The surface this binder covers is a patch of helices and adjoining loops on a winged helix-turn-helix domain-containing protein from Streptosporangiaceae. The binder is a nanobody, numbered sequentially along its chain rather than by an antibody scheme. All structures and binding effects here are computed, not measured.

Target: MREPWPFEKVAAAVIEGIDRGGYEPDEVLPSETEMMEEYGVAKKTVRAAVALLREQGWVCTVPTIGTFVASRDKWPTAS

Starting nanobody: QVQLVESGGGSVQAGGSLRLSCAASGSTISDYDMAWFRQAPGKGREGVAVILATPRYADAVKGRFTISQDNAKNTLYLQMNSLKPEDTAMYYCAAIPKGLGFGRLPKEGLVDYWGQGTQVTVSS

Predicted complex (target, then binder):
Amino acid sequence: MREPWPFEKVAAAVIEGIDRGGYEPDEVLPSETEMMEEYGVAKKTVRAAVALLREQGWVCTVPTIGTFVASRDKWPTAS
Amino acid sequence: QVQLVESGGGSVQAGGSLRLSCAASGSTISDYDMAWFRQAPGKGREGVAVILATPRYADAVKGRFTISQDNAKNTLYLQMNSLKPEDTAMYYCAAIPKGLGFGRLPKEGLVDYWGQGTQVTVSS
Repeated sequence: MREPWPFEKVAAAVIEGIDRGGYEPDEVLPSETEMMEEYGVAKKTVRAAVALLREQGWVCTVPTIGTFVASRDKWPTAS
Repeated sequence: QVQLVESGGGSVQAGGSLRLSCAASGSTISDYDMAWFRQAPGKGREGVAVILATPRYADAVKGRFTISQDNAKNTLYLQMNSLKPEDTAMYYCAAIPKGLGFGRLPKEGLVDYWGQGTQVTVSS
């Protein structure tokens, strides 16, 4: 079966939401289940998207707490 | 070029009901995550309800407000029951590109198109 969105597209949507002020630094991202429902994608796709976001500096993961938006100074957008 | 025109606002006594409508033109509302925001005097504009995979509501309005849309009429609705003086605000229709907000009420930065607003005043 094919997933509607590749993980890169999921990550891009989250990045745009962060960039436009939909999520503030230190705000916790929606759960994996919520992301699966909203994007219509499998858990592995959500996890890959979050991994990409973390690698690029958009989010941080804290064990037992979750994934949250990183401080603005860590974002890769150096505009 | 999406235009959003709200209607249905007005003055009502506490406990009353109002139904807000938002007629859209220039695009199909099913291509957006449609939402209602409100702004009380001296406050920021805040999300009230949004249609995502399921409807989502601010805690202050849960159980009293119902968001819905009629794609055939290209119209978004907000049924407001059991109104309280705290609900007094300018209510705005908003169109958000799909996929930008999820699991949460949207913040105004996600909105591509705003309506002009319709005033709701609830007196005690």

At the start, the binder's CDR3 loop lays F102 among target V14, Y23, P30, M35, E38 and Y39, while binder L100, L110 and D112 gather around target R20. Each candidate edits the binder and is compared with the incumbent, the best design so far.

Problem. What does P97I do in CDR3?

Solution. It is expected to hurt. P97 only grazes target R20, yet the candidate cannot be placed reliably on the target. Proline may matter more for loop shape than for contact.

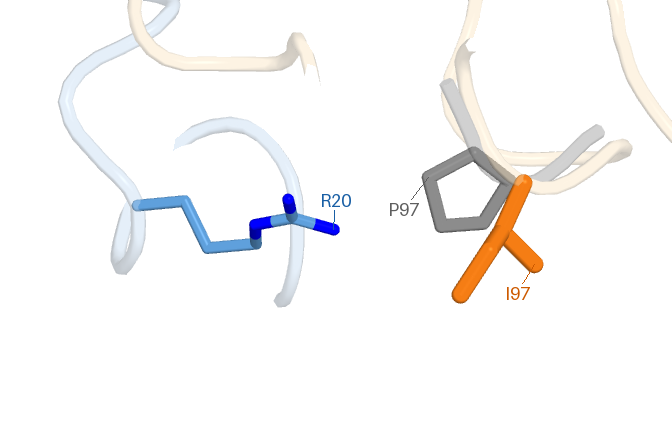
P97I near target R20, with the old side chain gray, the new one orange and target residues blue, as in all close-ups. Here and below, any dashes link polar atoms that lie close in one sampled model; the text follows the consensus of the predictions, so the two can differ.

Problem. How does P97G+G109S, also in CDR3, compare?

Solution. Binding is expected to stay about level, so the incumbent remains. Both original residues merely brush target R20, and the candidate's placement is uncertain. Proline is evidently not indispensable, at least alongside G109S.

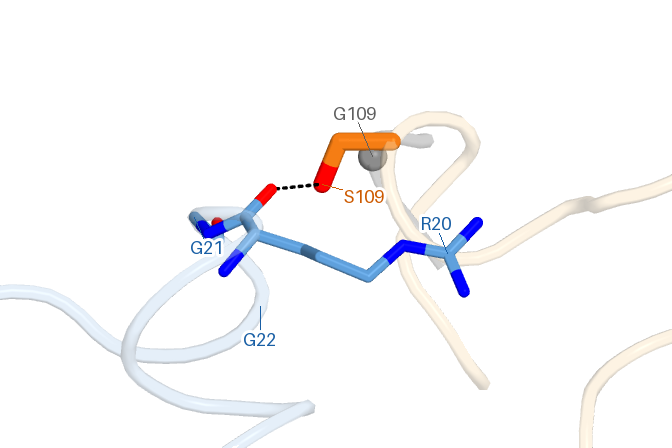
G109S with target R20, G21 and G22.

Problem. What follows from L110K+V111T+D112M near the end of CDR3?

Solution. The trio is expected to hurt, and its docking is unresolved. In the incumbent, L110 lies against target G17, R20 and G22, V111 skims R20, and D112 forms a salt bridge with it. Removing an acid and adding a base beside arginine is plausibly unfavorable, though no edit is isolated.

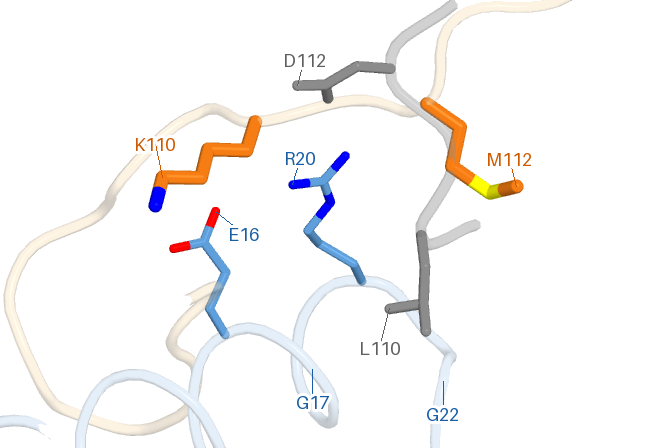
L110K+D112M laid onto the earlier pose, with target E16, G17, R20 and G22.

Problem. How does G99K+G103S+D112Y fare in CDR3?

Solution. Expect it to hurt. The incumbent's G99 backbone hydrogen-bonds to target Y39, and G103 sits lightly by target E38. Tyrosine cannot reproduce D112's charge pairing with R20, but with no dependable model of the complex, any of the edits could be responsible.

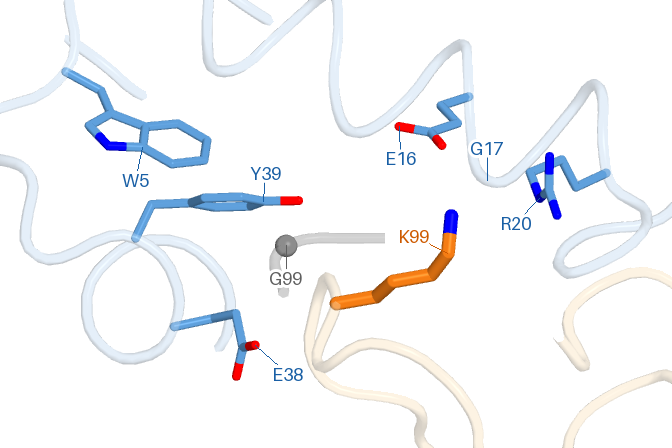
G99K with target W5, E16, G17, R20, E38 and Y39.

Problem. What about the CDR3 neighbors G99I+L100E?

Solution. This pair is expected to hurt, and no trustworthy arrangement emerges. Isoleucine may crowd the backbone's approach to target Y39. L100 rests against target E16 and R20, so a glutamate there could meet repulsion as well as attraction.

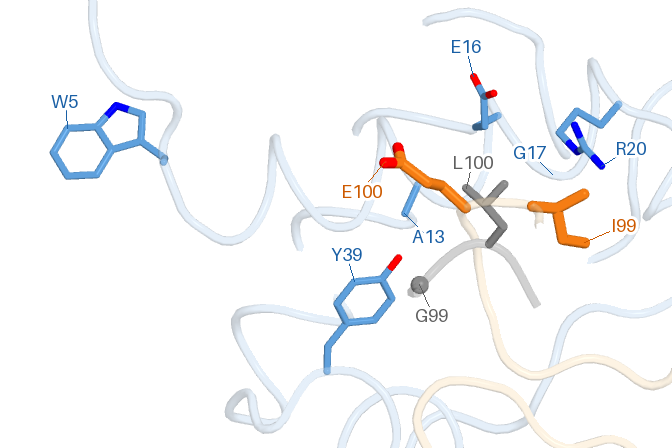
G99I+L100E with target W5, A13, E16, G17, R20 and Y39.

Problem. What happens with F102M in the middle of CDR3?

Solution. It is expected to help, and becomes the incumbent. Methionine keeps the ring's contacts with target V14, Y23 and P30 but gives up M35, E38 and Y39. Elsewhere, binder K98 reaches target W5 and L100 reaches G17, while binder R104 loses its salt bridge to E27. A slimmer, flexible hydrophobic chain may let the whole loop settle better.

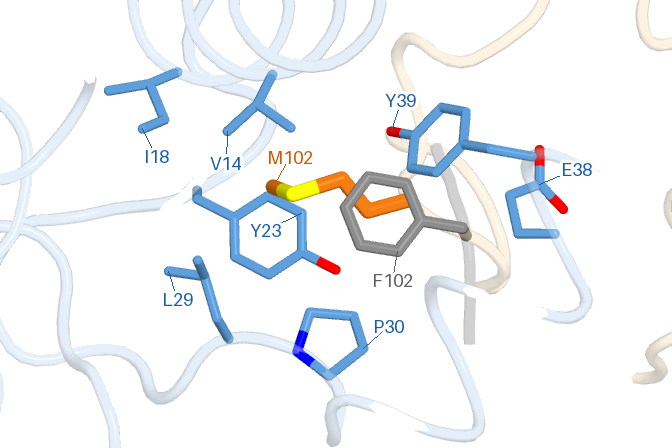
F102M with target V14, I18, Y23, L29, P30, E38 and Y39.

Problem. Does A53R in CDR2 alter the prediction?

Solution. It is expected to make little difference and is not kept. Alanine hardly reaches target E37 and E38, whereas arginine leans on both and hydrogen-bonds to the E37 backbone. These added contacts bring no clear predicted benefit.

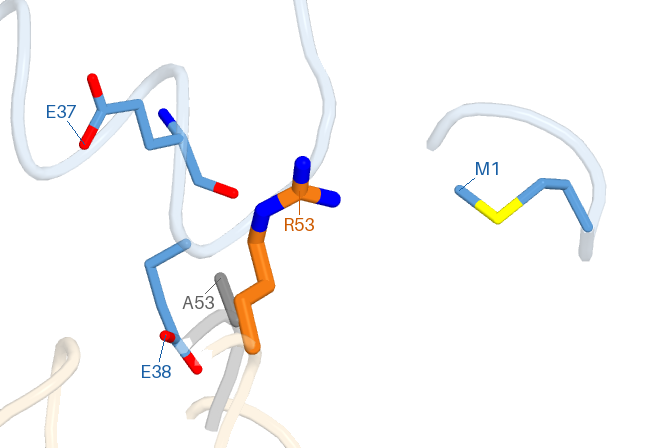
A53R with target M1, E37 and E38.

Problem. What comes of L52I+R104Q, spanning CDR2 and CDR3?

Solution. Together they are expected to hurt. I52 retreats from target E38. Position 104 trades contacts with target Y23, P30 and the V28 backbone for hydrogen bonds to E27 and the G22 backbone. Binder D31 gains a salt bridge to target R2, but M102 shifts from V14 and Y23 toward E38. That lost hydrophobic contact may outweigh the new polar bonds.

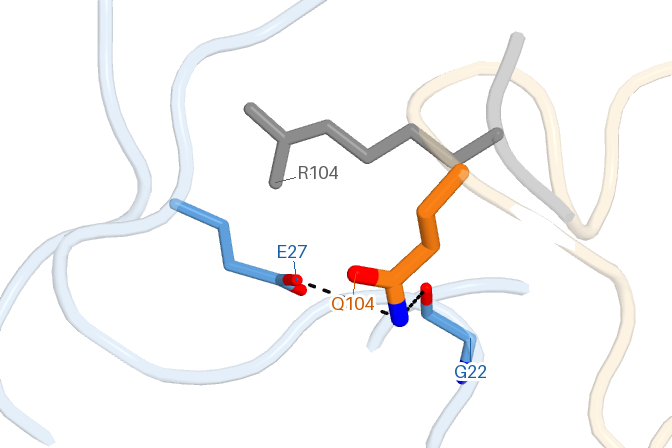
R104Q with target G22 and E27, the old binder laid onto the new pose.

Problem. How does T54R+G109I, also spanning CDR2 and CDR3, perform?

Solution. The pair is expected to help and is carried forward. T54 has no lasting contact, but R54 forms a salt bridge with target E37. I109 covers target R20 and G21 where glycine scarcely reached R20, and binder A53 settles against E38. Charge pairing and added nonpolar contact are both plausible contributors.

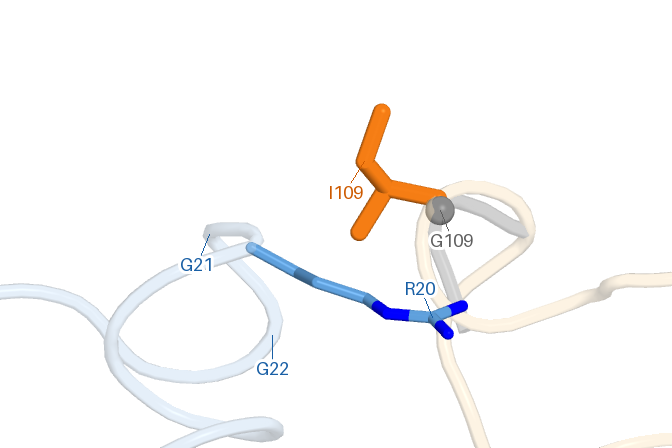
G109I with target R20, G21 and G22.

Problem. What does G103S do alone in CDR3?

Solution. It is expected to hurt greatly, leaving the binder's position uncertain. G103's faint contact with target E38 does not explain this. The loop may need a backbone conformation that glycine adopts more easily than serine.

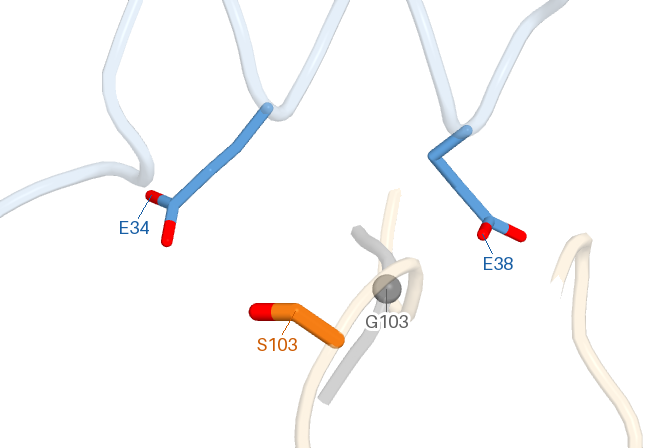
G103S laid onto the earlier pose, with target E34 and E38.

Problem. Where does K98V+L100N+V111E in CDR3 stand?

Solution. These edits are expected to hurt badly, with no reliable docking. In the incumbent, K98 meets target W5, L100 spans E16, G17 and R20, and V111 is marginal. Shorter side chains at 98 and 100 might fall short of their partners, but the causes cannot be separated.

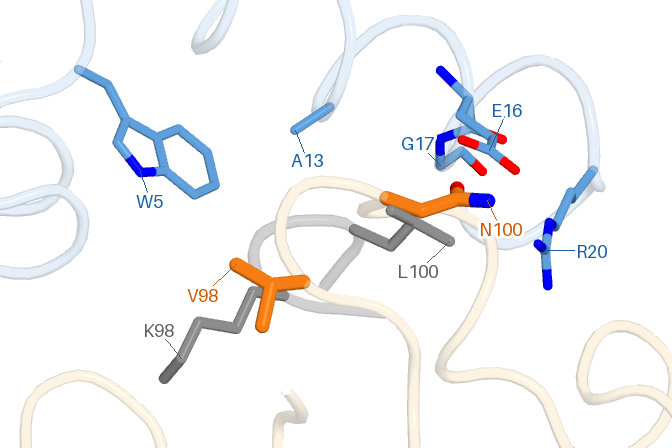
K98V+L100N laid onto the earlier pose, with target W5, A13, E16, G17 and R20.

Problem. What is the effect of G99K by itself?

Solution. Expect it to hurt severely. The backbone hydrogen bond to target Y39 disappears. K99 now contacts target W5, while binder K98 loses W5 and L100 loses G17. A side chain here seems to unseat this stretch of CDR3, consistent with the earlier candidates that replace G99.

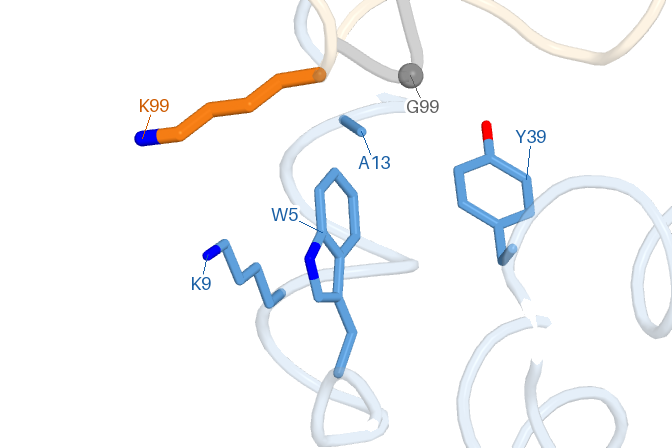
G99K with target W5, K9, A13 and Y39.

Problem. How does K98N+L100Q+L105I in CDR3 compare?

Solution. The combination is expected to help and takes over as incumbent. N98 retains target W5, while Q100 stays against E16 and G17 and hydrogen-bonds to R20. Position 105 has no persistent contact either way. Binder M102 gains target I18, although R104 loses its bond to V28 and L110 leaves G17. Glutamine's long, neutral, polar chain may suit these charged neighbors, but the credit belongs to the set.

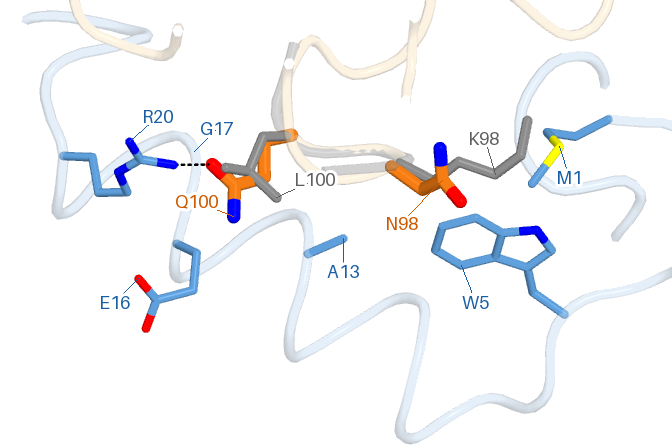
K98N+L100Q with target M1, W5, A13, E16, G17 and R20.

Problem. What does A53P do in CDR2?

Solution. This edit is expected to hurt a great deal. Proline still touches target E38 but loses alanine's backbone hydrogen bond to it. Binder M102 also loses I18, though L110 regains G17. Proline lacks the backbone NH that both alanine and the tolerated arginine have, a likely reason for the difference.

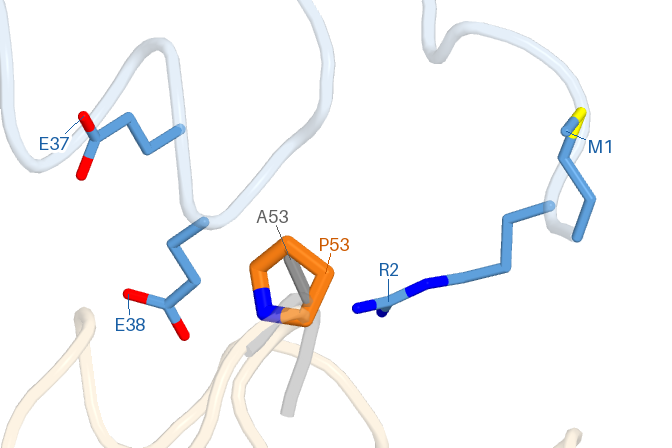
A53P with target M1, R2, E37 and E38.

Problem. How does L110M fare in CDR3?

Solution. It is expected to hurt sharply. Methionine keeps the backbone hydrogen bond to target R20 and the contact with G22, but no longer nestles against R20. Leucine's branched shape may fit better, although this modest contact change hardly explains so large an effect.

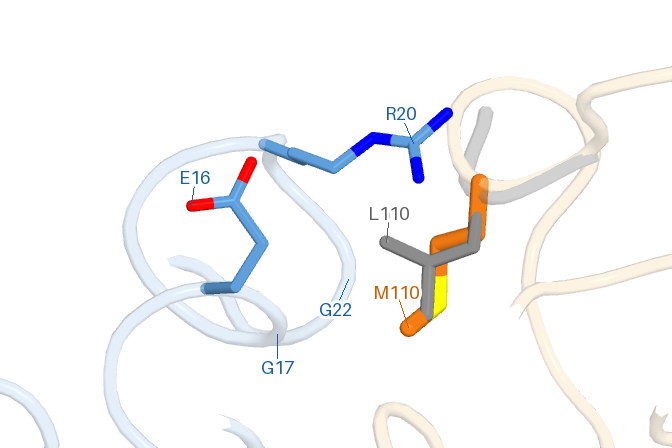
L110M with target E16, G17, R20 and G22.

Problem. What results from L52Y+G101V, in CDR2 and CDR3?

Solution. The pair is expected to hurt heavily, and the complex is poorly defined. L52 sits against target E38, and the G101 backbone hydrogen-bonds to target Y23. Added bulk could obstruct either approach.

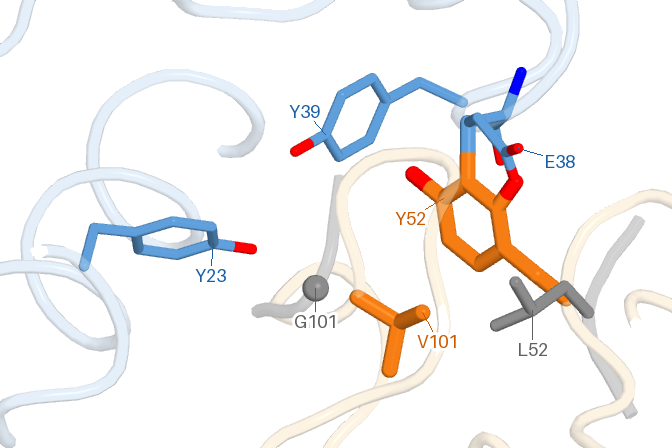
L52Y+G101V with target Y23, E38 and Y39.

Problem. What about G99Y+M102L+K107P in CDR3?

Solution. These edits are expected to hurt considerably, with no credible placement. They replace the glycine bonded to target Y39, the methionine among V14, I18, Y23, L29 and P30, and the lysine paired with E27. With so much disturbed, leucine at 102 cannot be judged separately.

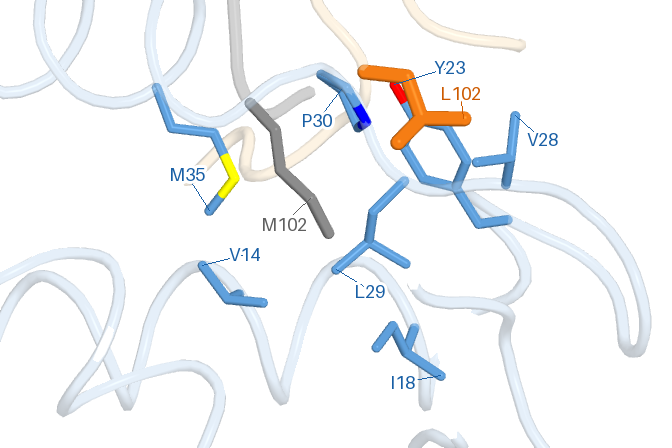
M102L laid onto the earlier pose, with target V14, I18, Y23, V28, L29, P30 and M35.

The best design overall carries T54R+K98N+L100Q+F102M+L105I+G109I. It is predicted to bind far better than the start, with a confidently modelled interface.

Final nanobody: QVQLVESGGGSVQAGGSLRLSCAASGSTISDYDMAWFRQAPGKGREGVAVILARPRYADAVKGRFTISQDNAKNTLYLQMNSLKPEDTAMYYCAAIPNGQGMGRIPKEILVDYWGQGTQVTVSS

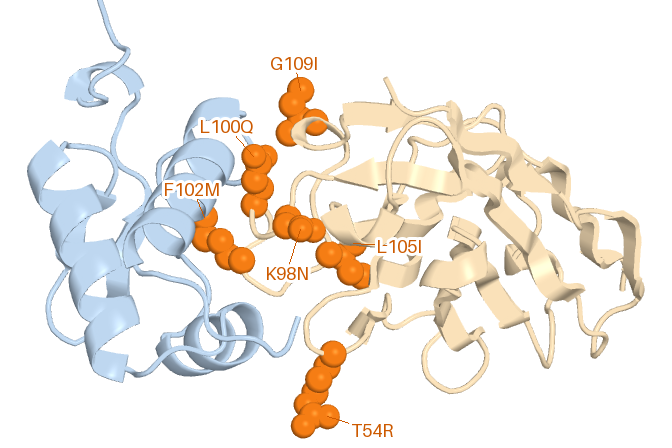
The final complex, with the target pale blue, the binder pale orange and side chains that differ from the start as orange spheres.

Against this target, the predictions favor a flexible hydrophobic side chain at binder 102, with methionine preferred over phenylalanine in the patch formed by target V14, I18, Y23, L29 and P30. Around target R20 they favor a mixed set: nonpolar I109 and L110, hydrogen-bonding Q100 and acidic D112, with N98 farther along against W5. Basic binder residues meet the target's acids, R54 with E37, R104 with E34 and K107 with E27, while binder L52 and A53 rest against E38. Binder D33 also lies near E38, a possible repulsion that remains untested.

The predictions also favor preserving the backbone hydrogen bonds of binder 53, 99, 101 and 110. The clearest things to avoid are proline at 53, methionine at 110 and replacing the glycines at 99 or 103. Changing G101 or removing the acid at 112 also looks unfavorable, though that evidence comes only from combined edits.